How can a small protein grip a mostly helical surface where lysine and arginine sit among acidic, polar and greasy side chains? That is the problem posed by this target, a putative transcriptional regulator, possibly a single domain of it. Structures and binding effects here are computed rather than measured, so they may be mistaken.

Target sequence: MNNTIREIIKNKNLKTIEVIRKVGVAKSYFYDVMNGASIPSLQIARRISDELEVPLDELFPEETFETRN

Starting 94-residue minibinder: SAQIRYLDRSLRRALARSAASGNPIEAENYADFIDYQAERLARQNGVELPPPGPGAEEAVAAQLPTEEARRIYRRLRRGARRLRRLARRYRRLQ

In silico complex, binder last:
């Protein structure tokens, strides 16, 4: 799955390990998501969006998560 | 193999980008990512990762099925250590 997580972390000069800790997922799972090897649940995708302060549709432009009204 | 070539390119890219940027945070991010790739290679080959410590790297490498896999595993681990040394150097220069 294509996503912009790596680019956002780089552009905002964030420590990946701190992002992982704050999102609250396993390290290997986060890297799998970031590399496109796993599709996160909507709940996890929103946590990443909140932590990175980037809209969900910018992070996952090719994915259609169930959205709120 | 295609996986070995991919890992080699990933390491070379991490080193080159970290050397060019002078950014300690980026160098550490790459080191963590390179370690993740080494660990994934080991797990994909059925090797359980031991606790960190003396001999852990060689114990894992010894269980990998081919000399190519053993060689790339060691290179990734060495590369991650080099990236962390670069990060420490960059912090001292701030």
């Amino acid at each position: 799955m294509n996503n912009t997580i790596r680019e956002i972390i780089k552009n905002k000069n964030l420590k990946t390990i701190e992002v992982i800790r704050k999102v609250g997922v396993a390290k290997s799972y986060f890297y799998d998501v970031m590399n496109g090897a796993s599709i996160p649940s909507l709940q996890i995708a929103r946590r990443i969006s909140d932590e990175l302060e980037v809209p969900l549709d910018e992070l996952f432009p090719e994915e259609t998560f169930e959205t709120r009204n | 193999s295609a996986q070995i070539r991919y890992l080699d390119r990933s390491l070379r890219r991490a080193l080159a980008r970290s050397a060019a940027s002078g950014n300690p945070i980026e160098a550490e991010n790459y080191a963590d990512f390179i370690d993740y790739q080494a660990e994934r290679l080991a797990r994909q080959n059925g090797v359980e990762l031991p606790p960190p410590g003396p001999g852990a790297e060689e114990a894992v490498a010894a269980q990998l099925p081919t000399e190519e896999a053993r060689r790339i595993y060691r290179r990734l681990r060495r590369g991650a250590r080099r990236l962390r040394r670069l990060a420490r150097r960059y912090r001292r220069l701030q």

Each mutant is compared with the parent sequence, the best design so far. Residues belong to the binder unless marked as the target's.

Problem: D8, in helix 1, has no lasting target contact. Does binding drop with D8E?

Solution: No, predicted binding holds about steady. The longer acid finds no partner either, and the parent stays.

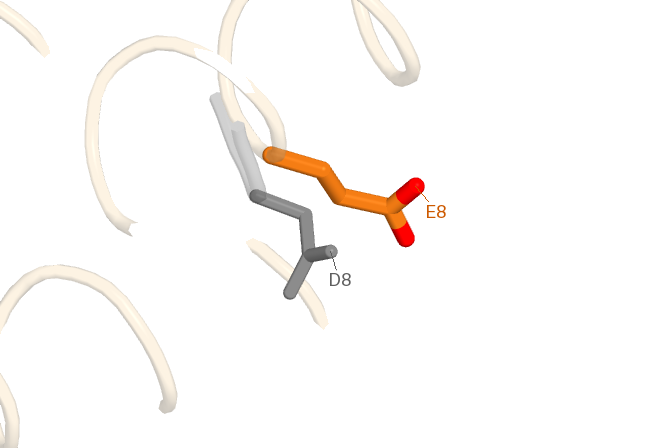
D8E, with no target residue near enough to draw; close-ups show old side chains gray, new ones orange and target residues blue. Throughout, dashed lines are the polar contacts of just the one model drawn; the text goes by what most predictions agree on, which may be fewer bonds.

Problem: R17, in helix 1, also lacks a steady partner. Does R17E lose or gain affinity?

Solution: It gains predicted affinity and becomes the parent. E17 forms a salt bridge with target K10, so reversing the charge probably suits this basic patch.

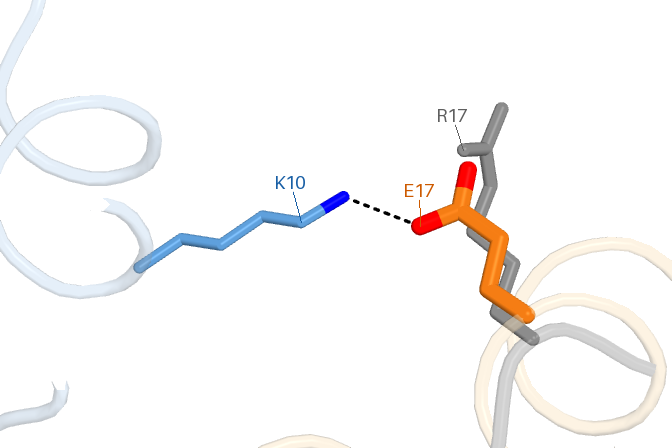
R17E beside target K10.

Problem: I25, in helix 2, rests against target N13 and K15. What should we expect from I25L?

Solution: Binding is likely impaired, so the parent stays. Leucine keeps target N13 but loses target K15, and contacts shift elsewhere. Isoleucine's branching may fit this loop better.

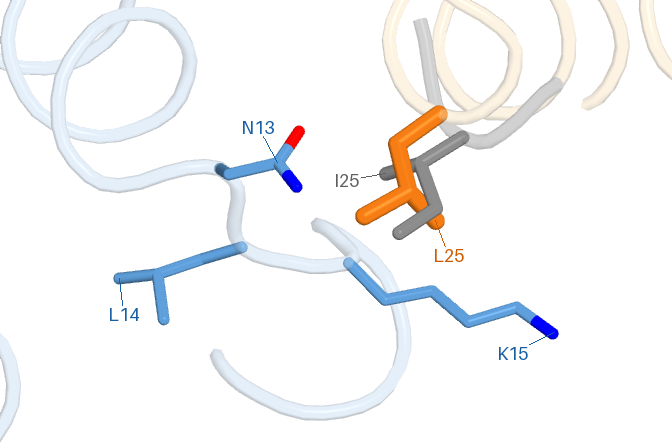
I25L with target N13, L14 and K15.

Problem: In helix 2, E26 pairs with target K10. N29 hydrogen-bonds to the target's L14 backbone and T16, while F33 lies against target R6, Y31 and N35. Does binding drop with E26S, N29V and F33L?

Solution: Yes, predicted binding drops sharply, and the parent stays. No reliable bound arrangement emerges. Removing polar groups and a ring together may cost too much, but no single substitution can be blamed.

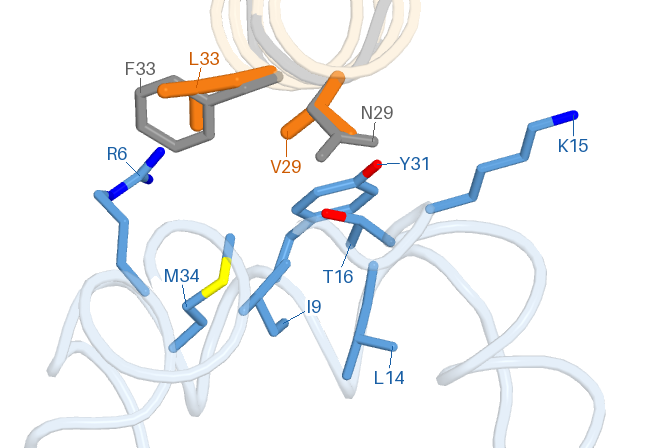
N29V and F33L, overlaid on the earlier pose, with target R6, T16 and Y31.

Problem: E17 pairs with target K10, I25 meets target N13 and K15, and D32, in helix 2, grazes target I17 and Y31. Do E17D, I25P and D32Q together lose or gain affinity?

Solution: They lose much predicted affinity and are discarded. The binder docks differently: D17 and P25 lack partners, while Q32 hydrogen-bonds to the target's L42 backbone. Proline may disturb the helix, though its effect is not isolated.

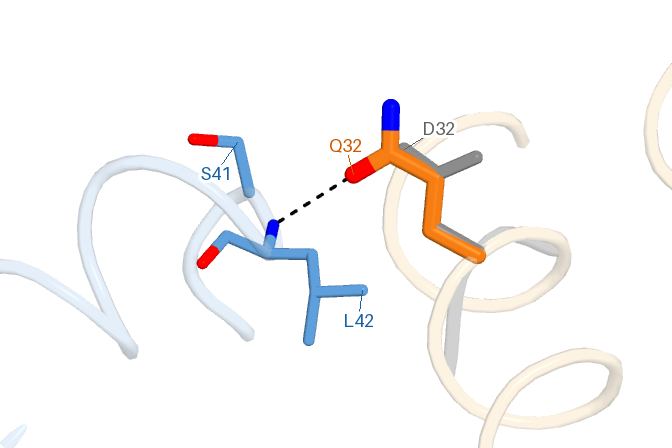
D32Q with target S41 and L42, the old binder overlaid on the new pose.

Problem: N29 hydrogen-bonds to the target's L14 backbone and T16. What is expected of N29D?

Solution: Binding is likely much impaired, and the parent stays. D29 holds target T16 but loses the bond to target L14, plausibly because aspartate lacks the amide's hydrogen donor. In this sequence, a new salt bridge from E28 to target K15 apparently cannot compensate.

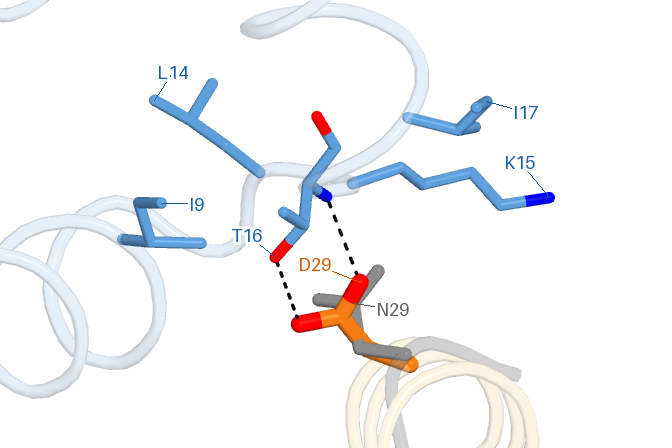
N29D with target L14, K15 and T16.

Problem: R43, in helix 2, only brushes target S28. Does binding drop with R43S?

Solution: No, predicted binding is about level, and the parent stays. Serine makes no steady contact and F33 loses target R6, yet neither seems to matter much.

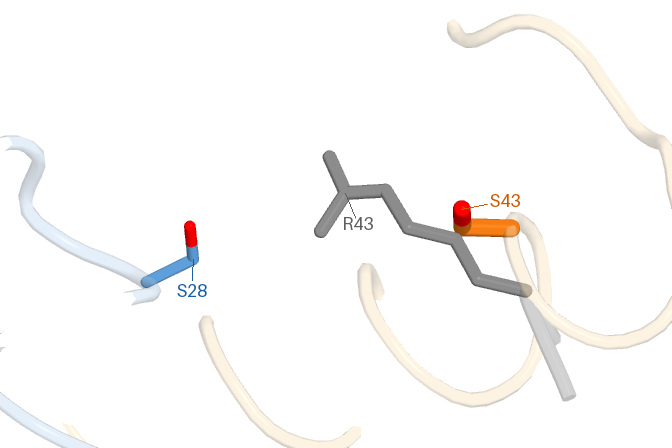
R43S near target S28.

Problem: D8 has no partner, E26 pairs with target K10, and F33 touches target R6, Y31 and N35. Do D8E, E26Q and F33E lose or gain affinity?

Solution: They gain predicted affinity, and all enter the parent. E8 remains free, while Q26 lies against target K10 and hydrogen-bonds to target N13. E33 keeps target Y31, forms a salt bridge with target R6 and hydrogen-bonds to target N35. That polar match is a plausible reason, though the credit cannot be divided.

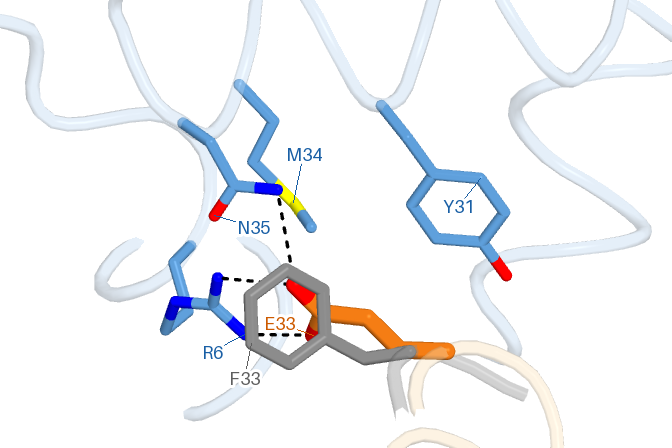
F33E with target R6, Y31 and N35.

Problem: Along helix 2, E33 engages target R6, Y31 and N35, Y36 leans on target S28 and Y31, and R40 pairs with target D32. What is the forecast for E33D, Y36S and R40A?

Solution: Binding is likely far weaker, so the parent stays. The binder sits differently, and none of these positions keeps a steady contact, perhaps because all are shortened.

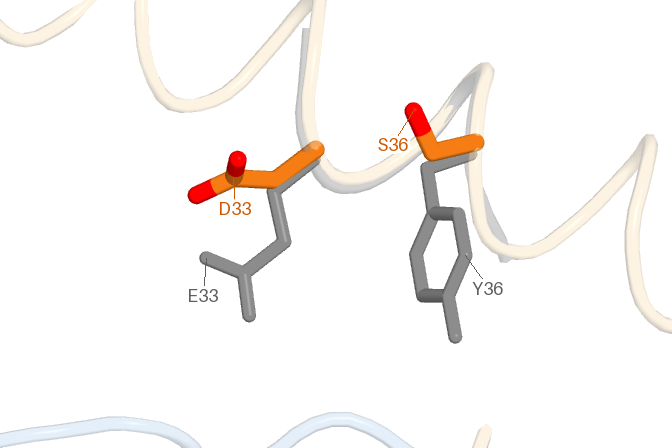
E33D and Y36S, the old binder overlaid on the new pose, with no target residue near enough to draw.

Problem: Y6, in helix 1, skims target N35. N29 bonds to target L14 and T16, and D32 touches target I17. Does binding drop with Y6R, N29D and D32N?

Solution: Yes, predicted binding falls steeply, and the parent stays. The binder shifts, leaving R6 unpartnered and N32 just grazing target Y31. D29 loses target L14, and E33 loses its bond to target N35. The combined losses may explain the fall.

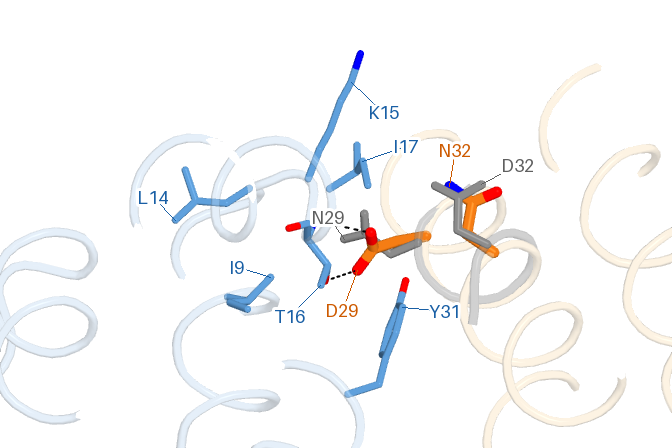
N29D and D32N with target L14, T16, I17 and Y31.

Problem: Y6 skims target N35, N29 bonds to target L14 and T16, and Y30, in helix 2, brushes target R6. Do Y6F, N29D and Y30W lose or gain affinity?

Solution: They gain predicted affinity and form the new parent. F6 settles against target N35, and W30 against target R6 and K10. D29 holds target T16, still without the target L14 bond. Salt bridges appear from R13 to target E7 and from E28 to target K15. Broader ring contact may offset the missing bond; evidently N29D's earlier cost alone does not settle how a combination fares.

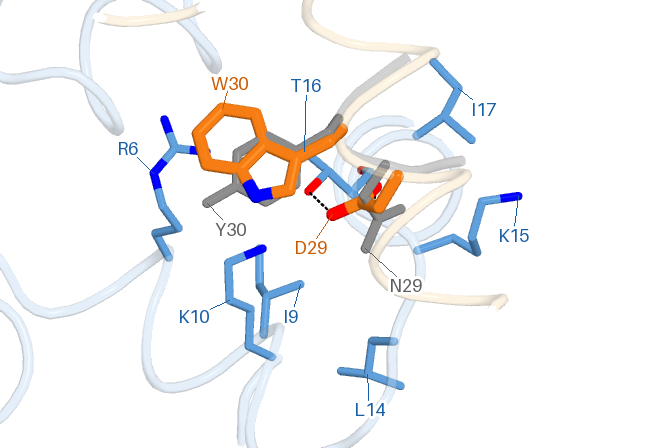
N29D and Y30W with target R6, K10, K15 and T16.

Problem: E33 pairs with target R6, touches target Y31 and hydrogen-bonds to target N35. What should E33V do?

Solution: Binding is likely much impaired, and the parent stays. Valine keeps only target Y31, presumably being too short and nonpolar for the other partners.

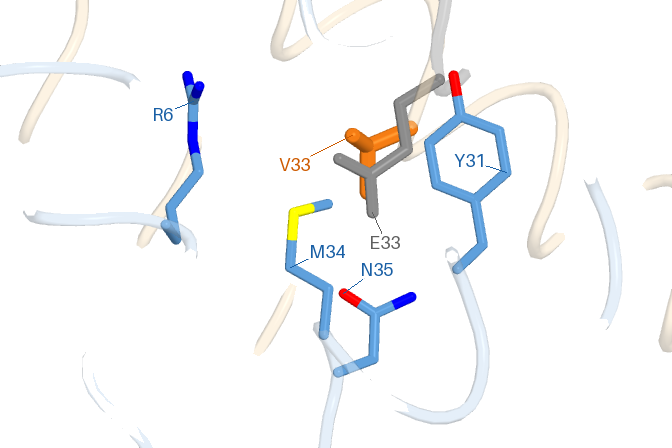
E33V with target R6, Y31 and N35.

Problem: Start again from E33, with its links to target R6, Y31 and N35. Does binding drop with E33D?

Solution: Yes, predicted binding drops heavily, and the parent stays. Aspartate keeps the salt bridge and target Y31 but loses the bond to target N35. Reach seems to matter as well as charge.

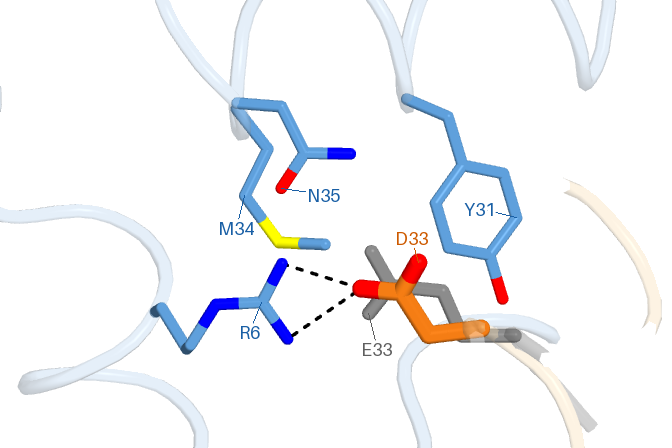
E33D with target R6, Y31 and N35.

Problem: E17, Q26 and W30 all contact target K10, and W30 also meets target R6. Do E17R, Q26D and W30D lose or gain affinity?

Solution: They lose predicted affinity and are set aside. D30 pairs with target K10, but D26 lacks glutamine's hydrogen bond to that residue's backbone, and R17 sits close to target R6 and K10. Repulsion and the missing ring may both contribute.

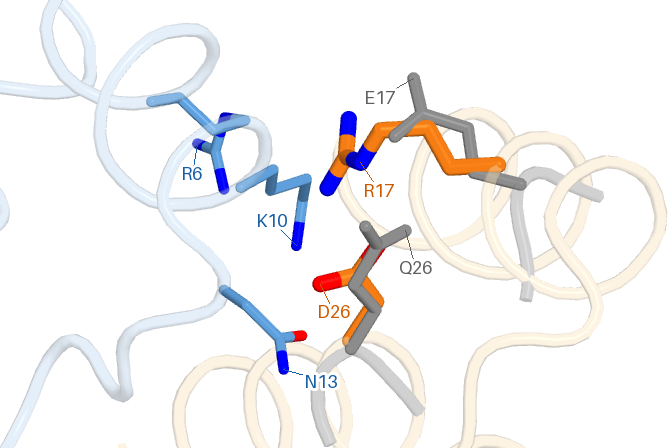
E17R and Q26D with target R6, K10 and N13.

Problem: E28, in helix 2, forms a salt bridge with target K15. What is expected of E28V?

Solution: Binding is likely impaired, so the parent stays. Valine hardly reaches target K15, and I25 loses it too. Removing negative charge beside this lysine is a plausible cause.

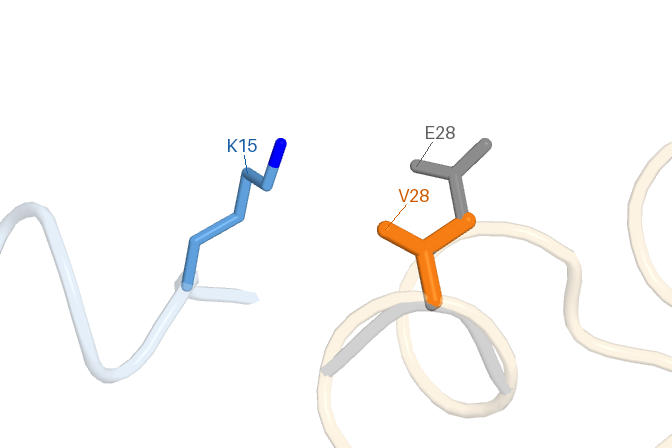
E28V beside target K15.

Problem: Return to E28 and its pairing with target K15. Does binding drop with E28D?

Solution: No, predicted binding holds roughly steady, and the parent stays. Aspartate also hardly reaches the lysine, suggesting that nearby negative charge suffices without a close salt bridge.

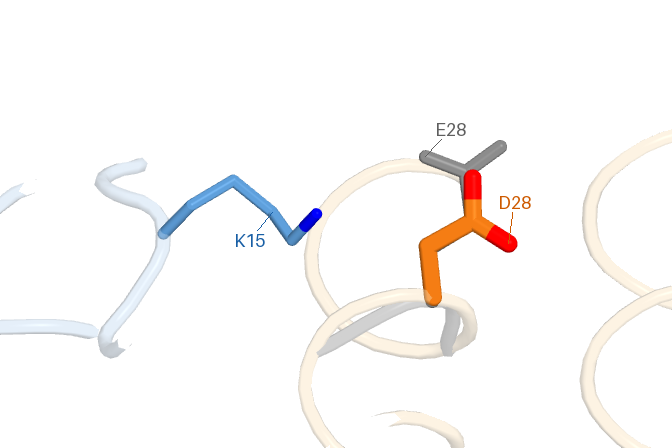
E28D beside target K15.

Problem: Y36 lies across target K27, S28 and Y31. Does Y36D lose or gain affinity?

Solution: It loses much predicted affinity and is discarded. The binder can no longer be placed reliably, which suggests that a small acid cannot replace the ring's broad surface.

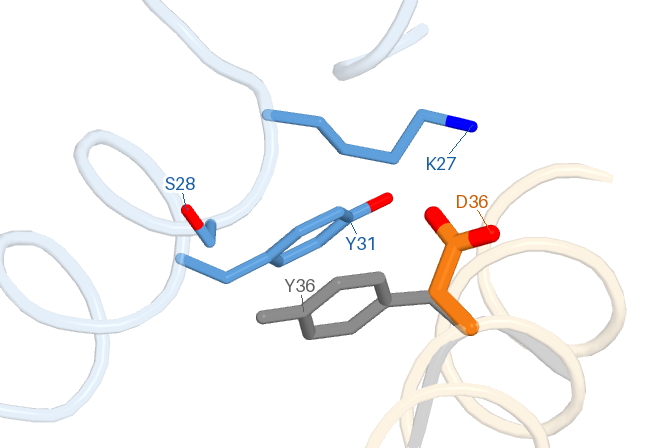
Y36D, overlaid on the earlier pose, with target K27, S28 and Y31.

Problem: E17 forms a salt bridge with target K10. What is the forecast for E17F?

Solution: Binding is likely far weaker, and the parent stays. Phenylalanine finds no steady contact, and R13 loses target E7. Although D29 now pairs with target K10, position 17 appears to need its own acid.

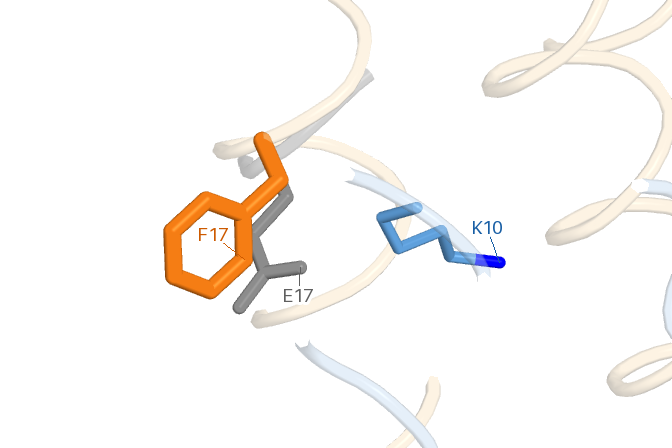
E17F near target K10.

Problem: A14, in helix 1, has no steady partner, E28 pairs with target K15, and W30 rests on target R6 and K10. Does binding drop with A14V, E28A and W30D?

Solution: Yes, predicted binding drops sharply, and the parent stays. V14 and A28 lack partners, while F6, R13 and I25 lose contacts. D30 pairs with target K10, but that probably cannot repay losing both the ring and the acid at 28.

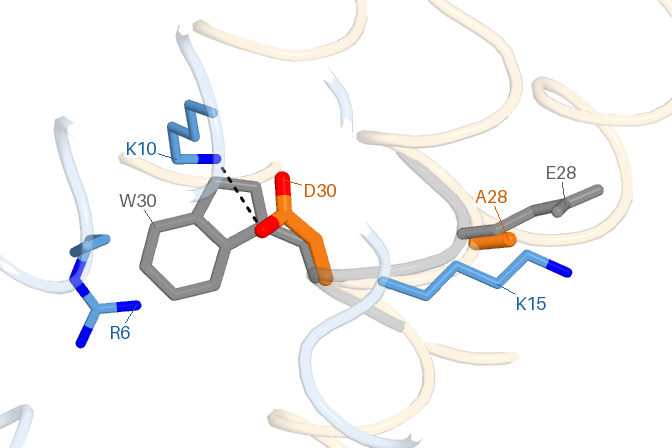
W30D and E28A with target R6, K10 and K15.

The best design carries Y6F, D8E, R17E, E26Q, N29D, Y30W and F33E. It is predicted to bind far better than the start, through a confidently modelled interface.

Final sequence: SAQIRFLERSLRRALAESAASGNPIQAEDWADEIDYQAERLARQNGVELPPPGPGAEEAVAAQLPTEEARRIYRRLRRGARRLRRLARRYRRLQ

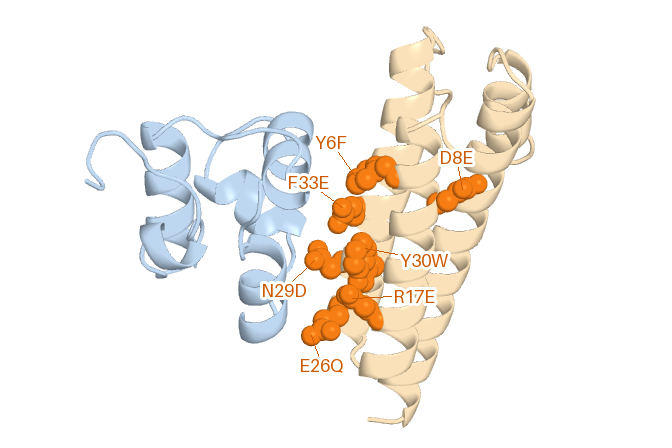
The final complex, with the target pale blue, the binder pale orange and changed side chains as orange spheres.

The predictions favor acids facing this target's basic residues: glutamate at 17 for target K10, either acid at 28 near target K15, and glutamate at 33, long enough to link target R6 and N35. They also favor tyrosine at 36 across target K27, S28 and Y31, and isoleucine at 25 against target N13 and K15.

F6, Q26, D29 and W30 are supported only within combinations, with position 29 hydrogen-bonding to target T16 and W30 covering target R6 and K10. R13 and R40 complement target E7 and D32 but were never varied alone. Positions 8 and 43 seem tolerant.

The predictions argue against arginine or phenylalanine at 17, valine at 28, shorter side chains at 33, and trading the ring at 36 for a small acid.